Scientist: The target is an HTH merR-type domain-containing protein from Enterococcus, or possibly one domain of it: MNISQVAENFDLTPATLRYYEKIGLIPDIQRKNGVRNYNAQDLDWIEFIKCMRSAGLSIESLIDYTRLYHEGPQTADERMKILIKERELLFERYQELKDTLERLDEKIDKYRRGEFSK

The starting binder is this nanobody: QVQLVESGGGLVQAGGSLRLSCAASGRIFRIDDMAWFRQAPGKEREFVAAVFYSGKTVYADSVKGRFTISRDNAKNTVFLQMNSLKPEDTAVYYCAALGYDPGRPSGSLFLYWGQGTQVTVSS

Computed backbone of the complex, before any changes:
């Protein structure tokens, strides 16, 4: 798959994909006849990065993870530590939202019971 | 919606300097990267420089030593100090930002773009 097709699939631009490669967010893409050729593993990686970004992982953490991943299996413990740290941060945000939702539910319940002055 | 507004472009003599700025506004919880790209007539948009939230920087080889990127995280503003300008630096310069919005996870991979500001370097 060429860069234009990949950009369309992910709703990105070719400039954005070249930028991701330059900063190390995605690995160097193989060339076929001088043109970037994205394989299935490359597309899976972009989807993984999209998923981790949605979970709130920082770009710098994902660059470190990408570098470590492509260094080989000996870095597995370091990669796991990155994911655990980011999971802890995500869990803290989840707890804050949960607490807010509980307070909102309590206020709604008061209205349902008619426990309001004005 | 995120809006990026560039300023500081203009006409300058070769060897001169310009300072570009770009402010991000709108609903966004975190801006991770801010960057500058440029596009000359008839050419593809090319990377110039990026700065991460931590202050770490990346430069295109063609601008290393001449351009300096920096950011003000409190104001979500990125700057590009361009020194020793050459006619080949003539282009529309675009501000870009990669942001995180938990209400819009699909946008977390997407670069937001400004409208661009013209830089013209005359010989």
């Amino acid at each position: 798959m060429n860069i234009s097709q990949v950009a369309e699939n992910f709703d990105l631009t070719p400039a954005t994909l070249r930028y991701y490669e330059k900063i190390g967010l995605i690995p160097d893409i193989q060339r076929k006849n001088g043109v970037r050729n994205y394989n299935a593993q490359d597309l899976d990686w972009i989807e993984f990065i999209k998923c981790m970004r949605s979970a709130g992982l920082s770009i710098e953490s994902l660059i470190d993870y990408t570098r470590l991943y492509h260094e080989g299996p000996q870095t597995a413990d370091e990669r796991m530590k990155i994911l655990i740290k980011e999971r802890e941060l995500l869990f803290e945000r989840y707890q804050e939202l949960k607490d807010t939702l509980e307070r909102l539910d309590e206020k709604i319940d008061k209205y349902r019971r008619g426990e309001f002055s004005k | 919606q995120v809006q990026l507004v560039e300023s500081g472009g203009g006409l300058v003599q070769a060897g001169g300097s310009l300072r570009l700025s770009c402010a991000a506004s709108g609903r966004i919880f975190r801006i991770d990267d801010m960057a500058w790209f440029r596009q000359a007539p008839g050419k593809e948009r090319e990377f110039v420089a990026a700065v991460f939230y931590s202050g770490k920087t990346v430069y295109a080889d063609s601008v290393k030593g001449r351009f300096t990127i920096s950011r003000d995280n409190a104001k979500n503003t990125v700057f590009l100090q361009m020194n020793s300008l050459k006619p080949e630096d003539t282009a529309v310069y675009y501000c870009a930002a990669l942001g995180y919005d938990p209400g819009r996870p699909s946008g977390s991979l997407f670069l937001y773009w400004g409208q661009g500001t013209q830089v013209t370097v005359s010989s």

Which site are we looking at?

Colleague: A mostly helical surface that includes the target's Tyr19, Tyr20, Ile23, Arg53 and Glu60, though the starting nanobody has no reliable pose. All structures and effects on binding here are computed, not measured. Numbering runs sequentially along each chain, without an antibody scheme. Each mutant is made from the template, the best design so far.

Scientist: Take the binder's serine 54 to aspartate, in CDR2, with no known contacts to start from. Is predicted binding stronger or weaker?

Colleague: Weaker. There is still no dependable pose, so contacts can't say why.

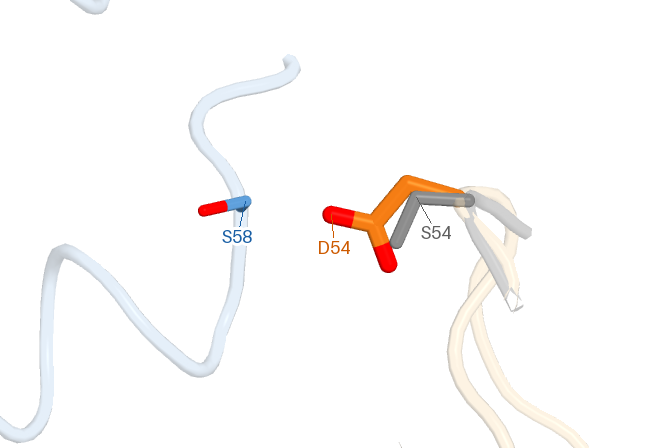
Serine 54 to aspartate near the target's Ser58, with the old binder laid onto the new pose, the old side chain gray, the new orange and target residues blue. The close-ups each come from a single predicted structure, whose polar contacts are dashed; only those that persist from model to model count as bonds in the text.

Scientist: Now alanine 35 to phenylalanine in CDR1, serine 54 to arginine, and phenylalanine 110 to lysine in CDR3, none with established contacts. Mutant and template bind about equally: true or false?

Colleague: False; the mutant is predicted to bind worse. Its placement remains uncertain, and no single mutation can be blamed.

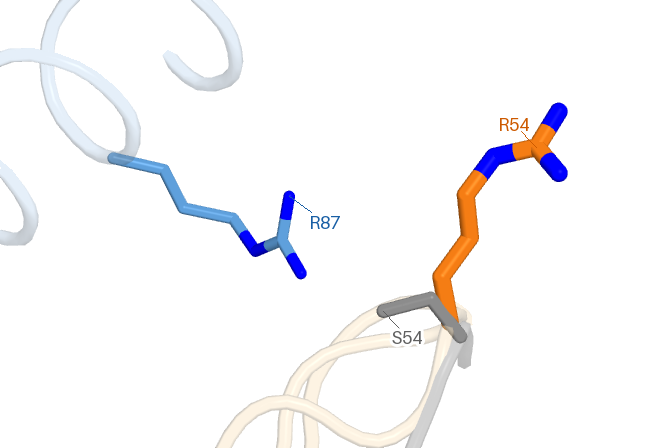
Serine 54 to arginine near the target's Arg87, with the old binder laid onto the new pose.

Scientist: If we built phenylalanine 110 to tyrosine alone, from that same unsettled start, would it beat the template?

Colleague: Most likely, so it becomes the template. A pose emerges, with Tyr110 grazing the target's Leu12 and Tyr20. The added hydroxyl may suit a partly exposed position, but such light contact explains little.

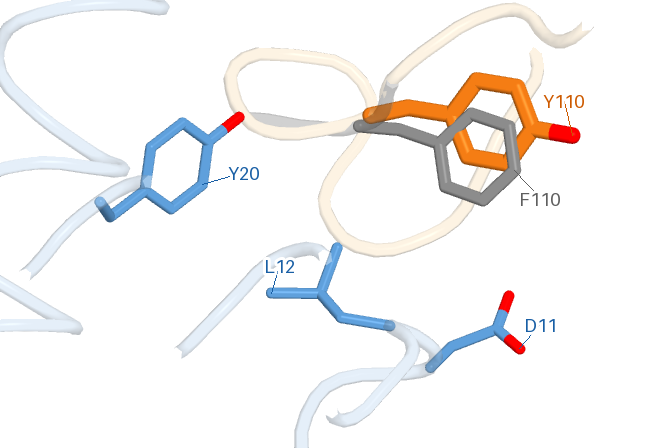
Phenylalanine 110 to tyrosine, with the target's Asp11, Leu12 and Tyr20.

Scientist: In CDR3, Ser106 hydrogen-bonds to the backbone of the target's Phe10 and rests on Leu12. What does serine 106 to alanine do to complex formation?

Colleague: It is predicted to be disfavoured, and the pose becomes unreliable again. Alanine has no hydroxyl, and this particular template may depend on that bond.

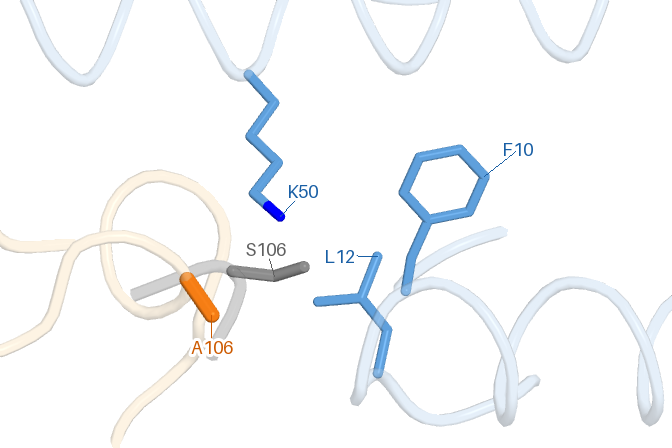
Serine 106 to alanine, with the target's Phe10, Leu12 and Lys50.

Scientist: Asp33 in CDR1 hydrogen-bonds to the target's Tyr19. With aspartate 33 to serine, stronger or weaker?

Colleague: Stronger, in the prediction, and it carries forward. Serine keeps the bond, and the binder's Leu98 now packs against Tyr19, although contacts with the target's Arg18 and Asp11 go. A small neutral group is plausibly easier to bury beside that ring than a charge.

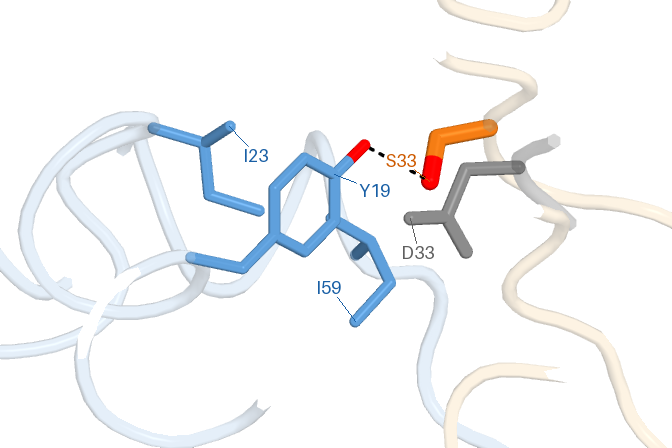
Aspartate 33 to serine, with the target's Tyr19, Ile23 and Ile59.

Scientist: Ser108 in CDR3 makes a backbone hydrogen bond to the target's Arg53. Suppose I claim serine 108 to tryptophan leaves binding about equal.

Colleague: False; the model has it binding worse. Tryptophan bonds to the target's Phe10 backbone and lies against Phe10, Leu12, Tyr20, Ile46 and Lys50. But the Arg53 bond goes, and the binder's Phe52 leaves the target's Ile59. Fitting the large ring may cost more than it gains.

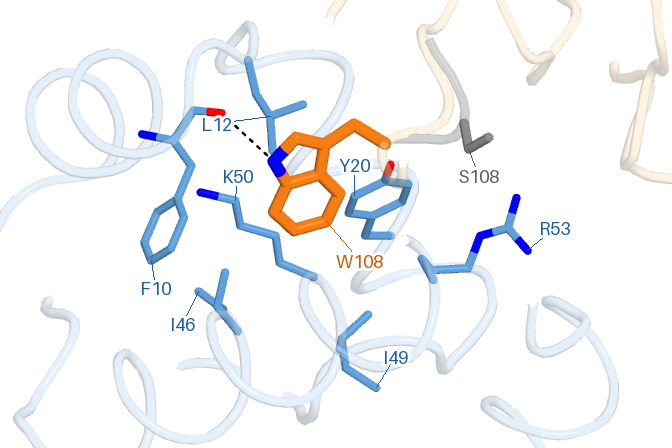
Serine 108 to tryptophan, with target residues including Phe10, Leu12, Tyr20 and Arg53.

Scientist: Val58 in CDR2 only brushes the target's Lys22. Would valine 58 to leucine outdo the template?

Colleague: Most likely, yes, and it is kept. Leucine packs against both Lys22 and Ile23, probably because its extra reach finds their hydrocarbon surfaces. The binder's Leu111 also settles on the target's Thr16, while some packing on Tyr19 and Ile59 is lost.

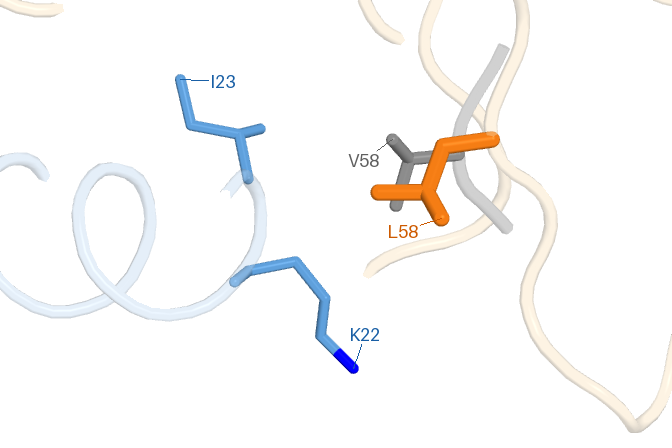
Valine 58 to leucine, with the target's Lys22 and Ile23.

Scientist: Consider tyrosine 53 to glutamate, lysine 56 to arginine, and serine 106 to alanine. The first two, in CDR2, skim the target's Glu60, and Ser106 now has no lasting contact. What happens to complex formation?

Colleague: It is predicted to be about unchanged, so the template stays. The binder's Arg56 forms salt bridges with the target's Glu60 and Asp64, while Glu53 stays marginal and Ala106 makes no lasting contact. Water may compete with those bridges, or the mutations may cancel.

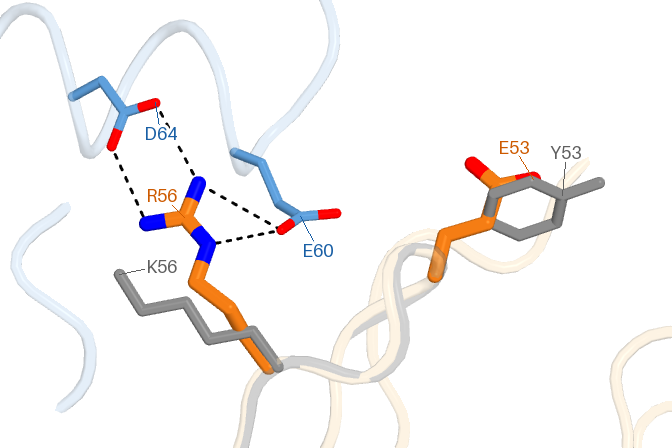
Lysine 56 to arginine and tyrosine 53 to glutamate, with the target's Glu60 and Asp64.

Scientist: Within CDR3, take tyrosine 100 to glutamate, proline 102 to glutamate, and serine 106 to alanine. Tyr100 lies on the target's Gly56; the others have no persistent partner. Stronger or weaker?

Colleague: Predicted stronger, and all three enter the template. Glu100 forms a salt bridge with the target's Arg53, Glu102 stays free, and Ala106 grazes Lys50 and Ser54. The binder's Leu109 and Trp113 gain packing on the target's Tyr20 and Ala15, respectively, as some other contacts go. The charge pair is a plausible cause, but it isn't isolated.

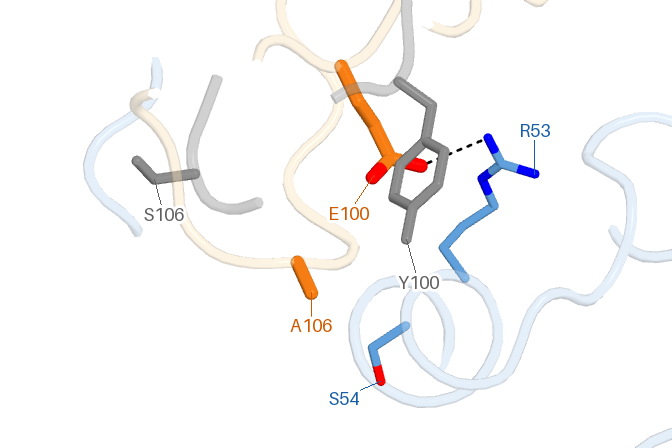
Tyrosine 100 to glutamate and serine 106 to alanine, with the target's Arg53 and Ser54 and the old binder laid onto the new pose.

Scientist: Glutamate 100 to aspartate shortens that partner of Arg53. The two designs bind about equally: true or false?

Colleague: True, as modelled, so glutamate stays. Aspartate makes the same bridge, suggesting either length will serve. The binder's Lys56 also pairs with the target's Asp64, with no net benefit.

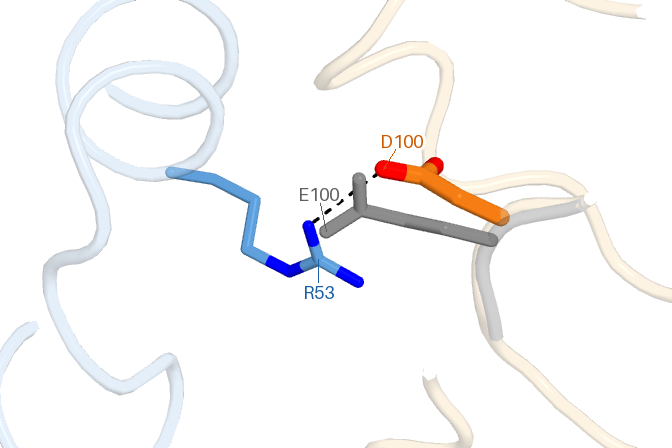
Glutamate 100 to aspartate, with the target's Arg53.

Scientist: What about leucine 98 to glutamate, serine 108 to histidine, and tyrosine 110 to phenylalanine? Leu98 packs on the target's Tyr19, Ser108 brushes Lys50, and Tyr110 rests on Leu12. Would this mutant beat the template?

Colleague: Probably not; it is expected to fall far short. The pose shifts. Glu98 contacts Tyr19 and Tyr20 and pairs with Arg53, while Glu100 loses its bridge. His108 and Phe110 hold no steady contact, and the binder's Leu109 and Leu111 lose their backbone bonds to the target's Tyr20 and Thr16. A charge among the tyrosines may unseat the loop, though any of the three could contribute.

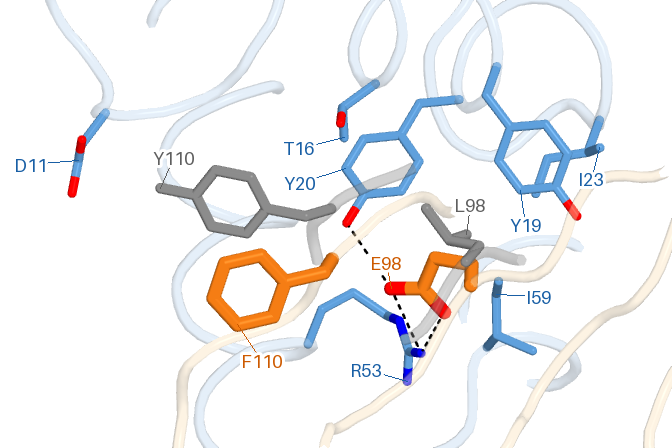
Leucine 98 to glutamate and tyrosine 110 to phenylalanine, with target residues including Thr16, Tyr19, Tyr20 and Arg53.

Scientist: Gly107 in CDR3 lightly touches the target's Lys50, Arg53 and Ser54. How does glycine 107 to glutamine affect complex formation?

Colleague: The prediction disfavours it. Of those three, glutamine grazes only Lys50, although the binder's Leu98 and Leu111 gain packing. The loop may need glycine's small size or backbone freedom here.

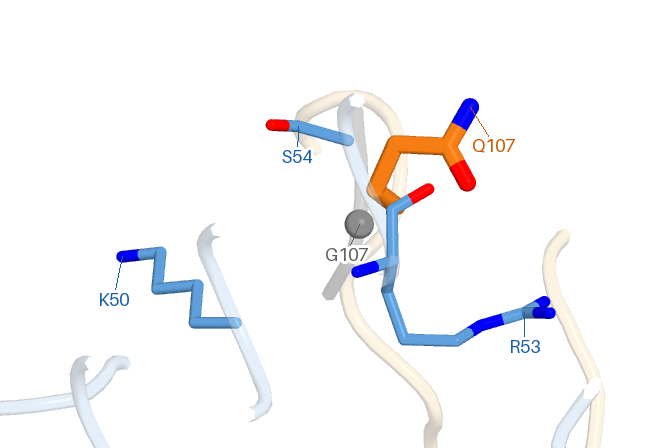
Glycine 107 to glutamine, with the target's Lys50, Arg53 and Ser54.

Scientist: Phe52 in CDR2 lies against the target's Ile23, Glu60 and Ile63. Is phenylalanine 52 to leucine stronger or weaker?

Colleague: Neither; predicted binding is about equal, and phenylalanine stays. Leucine gives up Ile23 but keeps the other two. Extra packing by the binder's Ser33, Ala50 and Leu98 on the target's tyrosines may compensate.

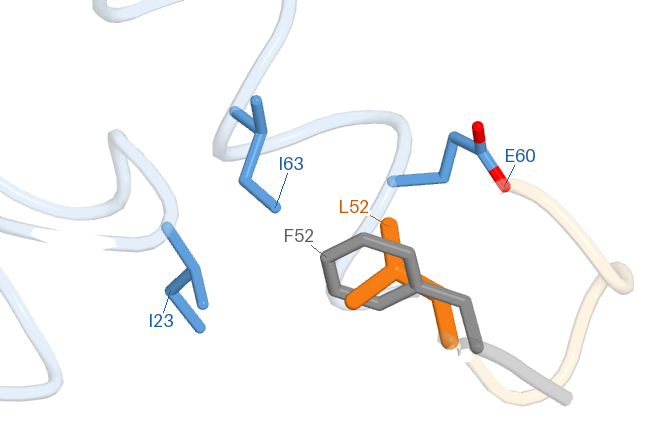
Phenylalanine 52 to leucine, with the target's Ile23, Glu60 and Ile63.

Scientist: The binder's Tyr53 hardly reaches the target's Glu60. Is it true that tyrosine 53 to phenylalanine binds about as well?

Colleague: True, by the prediction, and the template stands. Phenylalanine is just as peripheral, so the hydroxyl seems dispensable, though the binder's Leu58 slips off the target's Lys22.

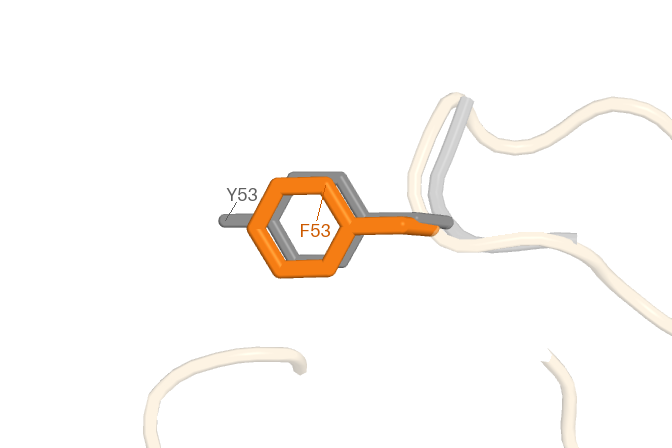
Tyrosine 53 to phenylalanine, with no target residue close enough to draw.

Scientist: Take serine 33 to aspartate, serine 54 to glycine, and leucine 109 to arginine. Ser33 bonds to the target's Tyr19, and Ser54 to Glu60. Leu109 makes a backbone bond to Tyr20 and packs on Tyr20, Arg53 and Ile59. Would that surpass the template?

Colleague: Probably not; predicted binding is far worse, with no trustworthy pose. Arginine would bring positive charge beside the target's Arg53, glycine removes a hydroxyl, and aspartate undoes an earlier gain. Their shares can't be separated.

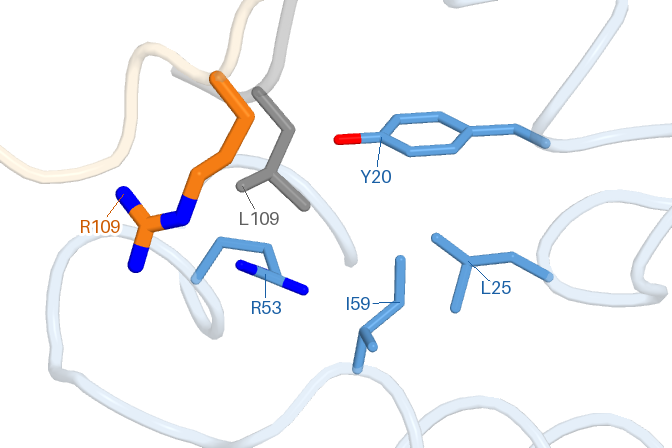
Leucine 109 to arginine, with the target's Tyr20, Leu25, Arg53 and Ile59.

Scientist: And serine 33 to aspartate with leucine 58 to isoleucine and tyrosine 110 to alanine? The old residues meet the target's Tyr19, Lys22 and Ile23, and Leu12, respectively. What is the effect on complex formation?

Colleague: It is predicted to be disfavoured. Asp33 and Ile58 keep those contacts, but Ala110 only skims Asp11, Leu12 and Tyr20. The binder's Leu98, Leu111 and Trp113 lose contacts with Tyr19, Thr16 and Ala15, despite gains elsewhere. The restored charge and the missing ring are both suspects.

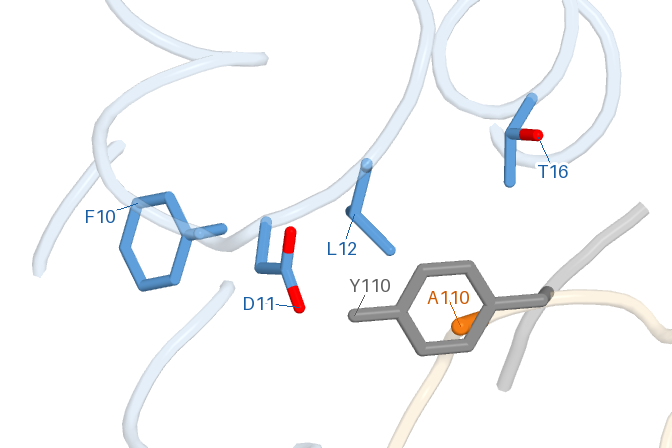
Tyrosine 110 to alanine, with the target's Phe10, Asp11, Leu12 and Thr16.

Scientist: Which design comes out best overall?

Colleague: The template carrying Ser33, Leu58, Glu100, Glu102, Ala106 and Tyr110. It is predicted to bind far better than the start, with moderate confidence in the interface: QVQLVESGGGLVQAGGSLRLSCAASGRIFRIDSMAWFRQAPGKEREFVAAVFYSGKTLYADSVKGRFTISRDNAKNTVFLQMNSLKPEDTAVYYCAALGEDEGRPAGSLYLYWGQGTQVTVSS

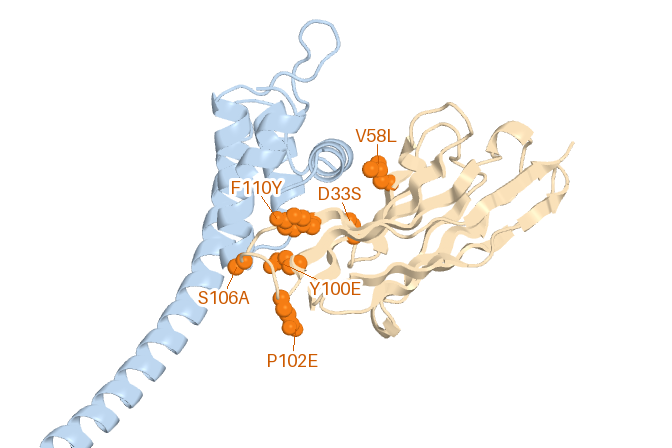
The final complex, target pale blue and binder pale orange, with side chains that differ from the start as orange spheres.

Scientist: So what does this target want from a binder?

Colleague: The predictions favor hydrophobic cover for its Tyr19, from the binder's Ala35, Leu98, Leu111 and framework Phe37 and Phe47, plus a neutral hydrogen bond from Ser33. In CDR3, they favor Leu109 and Leu111, whose backbones bond to the target's Tyr20 and Thr16, and Tyr110 against Leu12. The target's Arg53 pairs with the binder's Asp32 and either acid at 100. In CDR2, leucine at 58 and phenylalanine or leucine at 52 cover the patch around the target's Ile23 and Ile63, while Ser54 bonds to Glu60.

They argue against aspartate at 33, glutamine at 107 and tryptophan at 108. Charges at 98 and 109 also look risky, though they appear only alongside other mutations.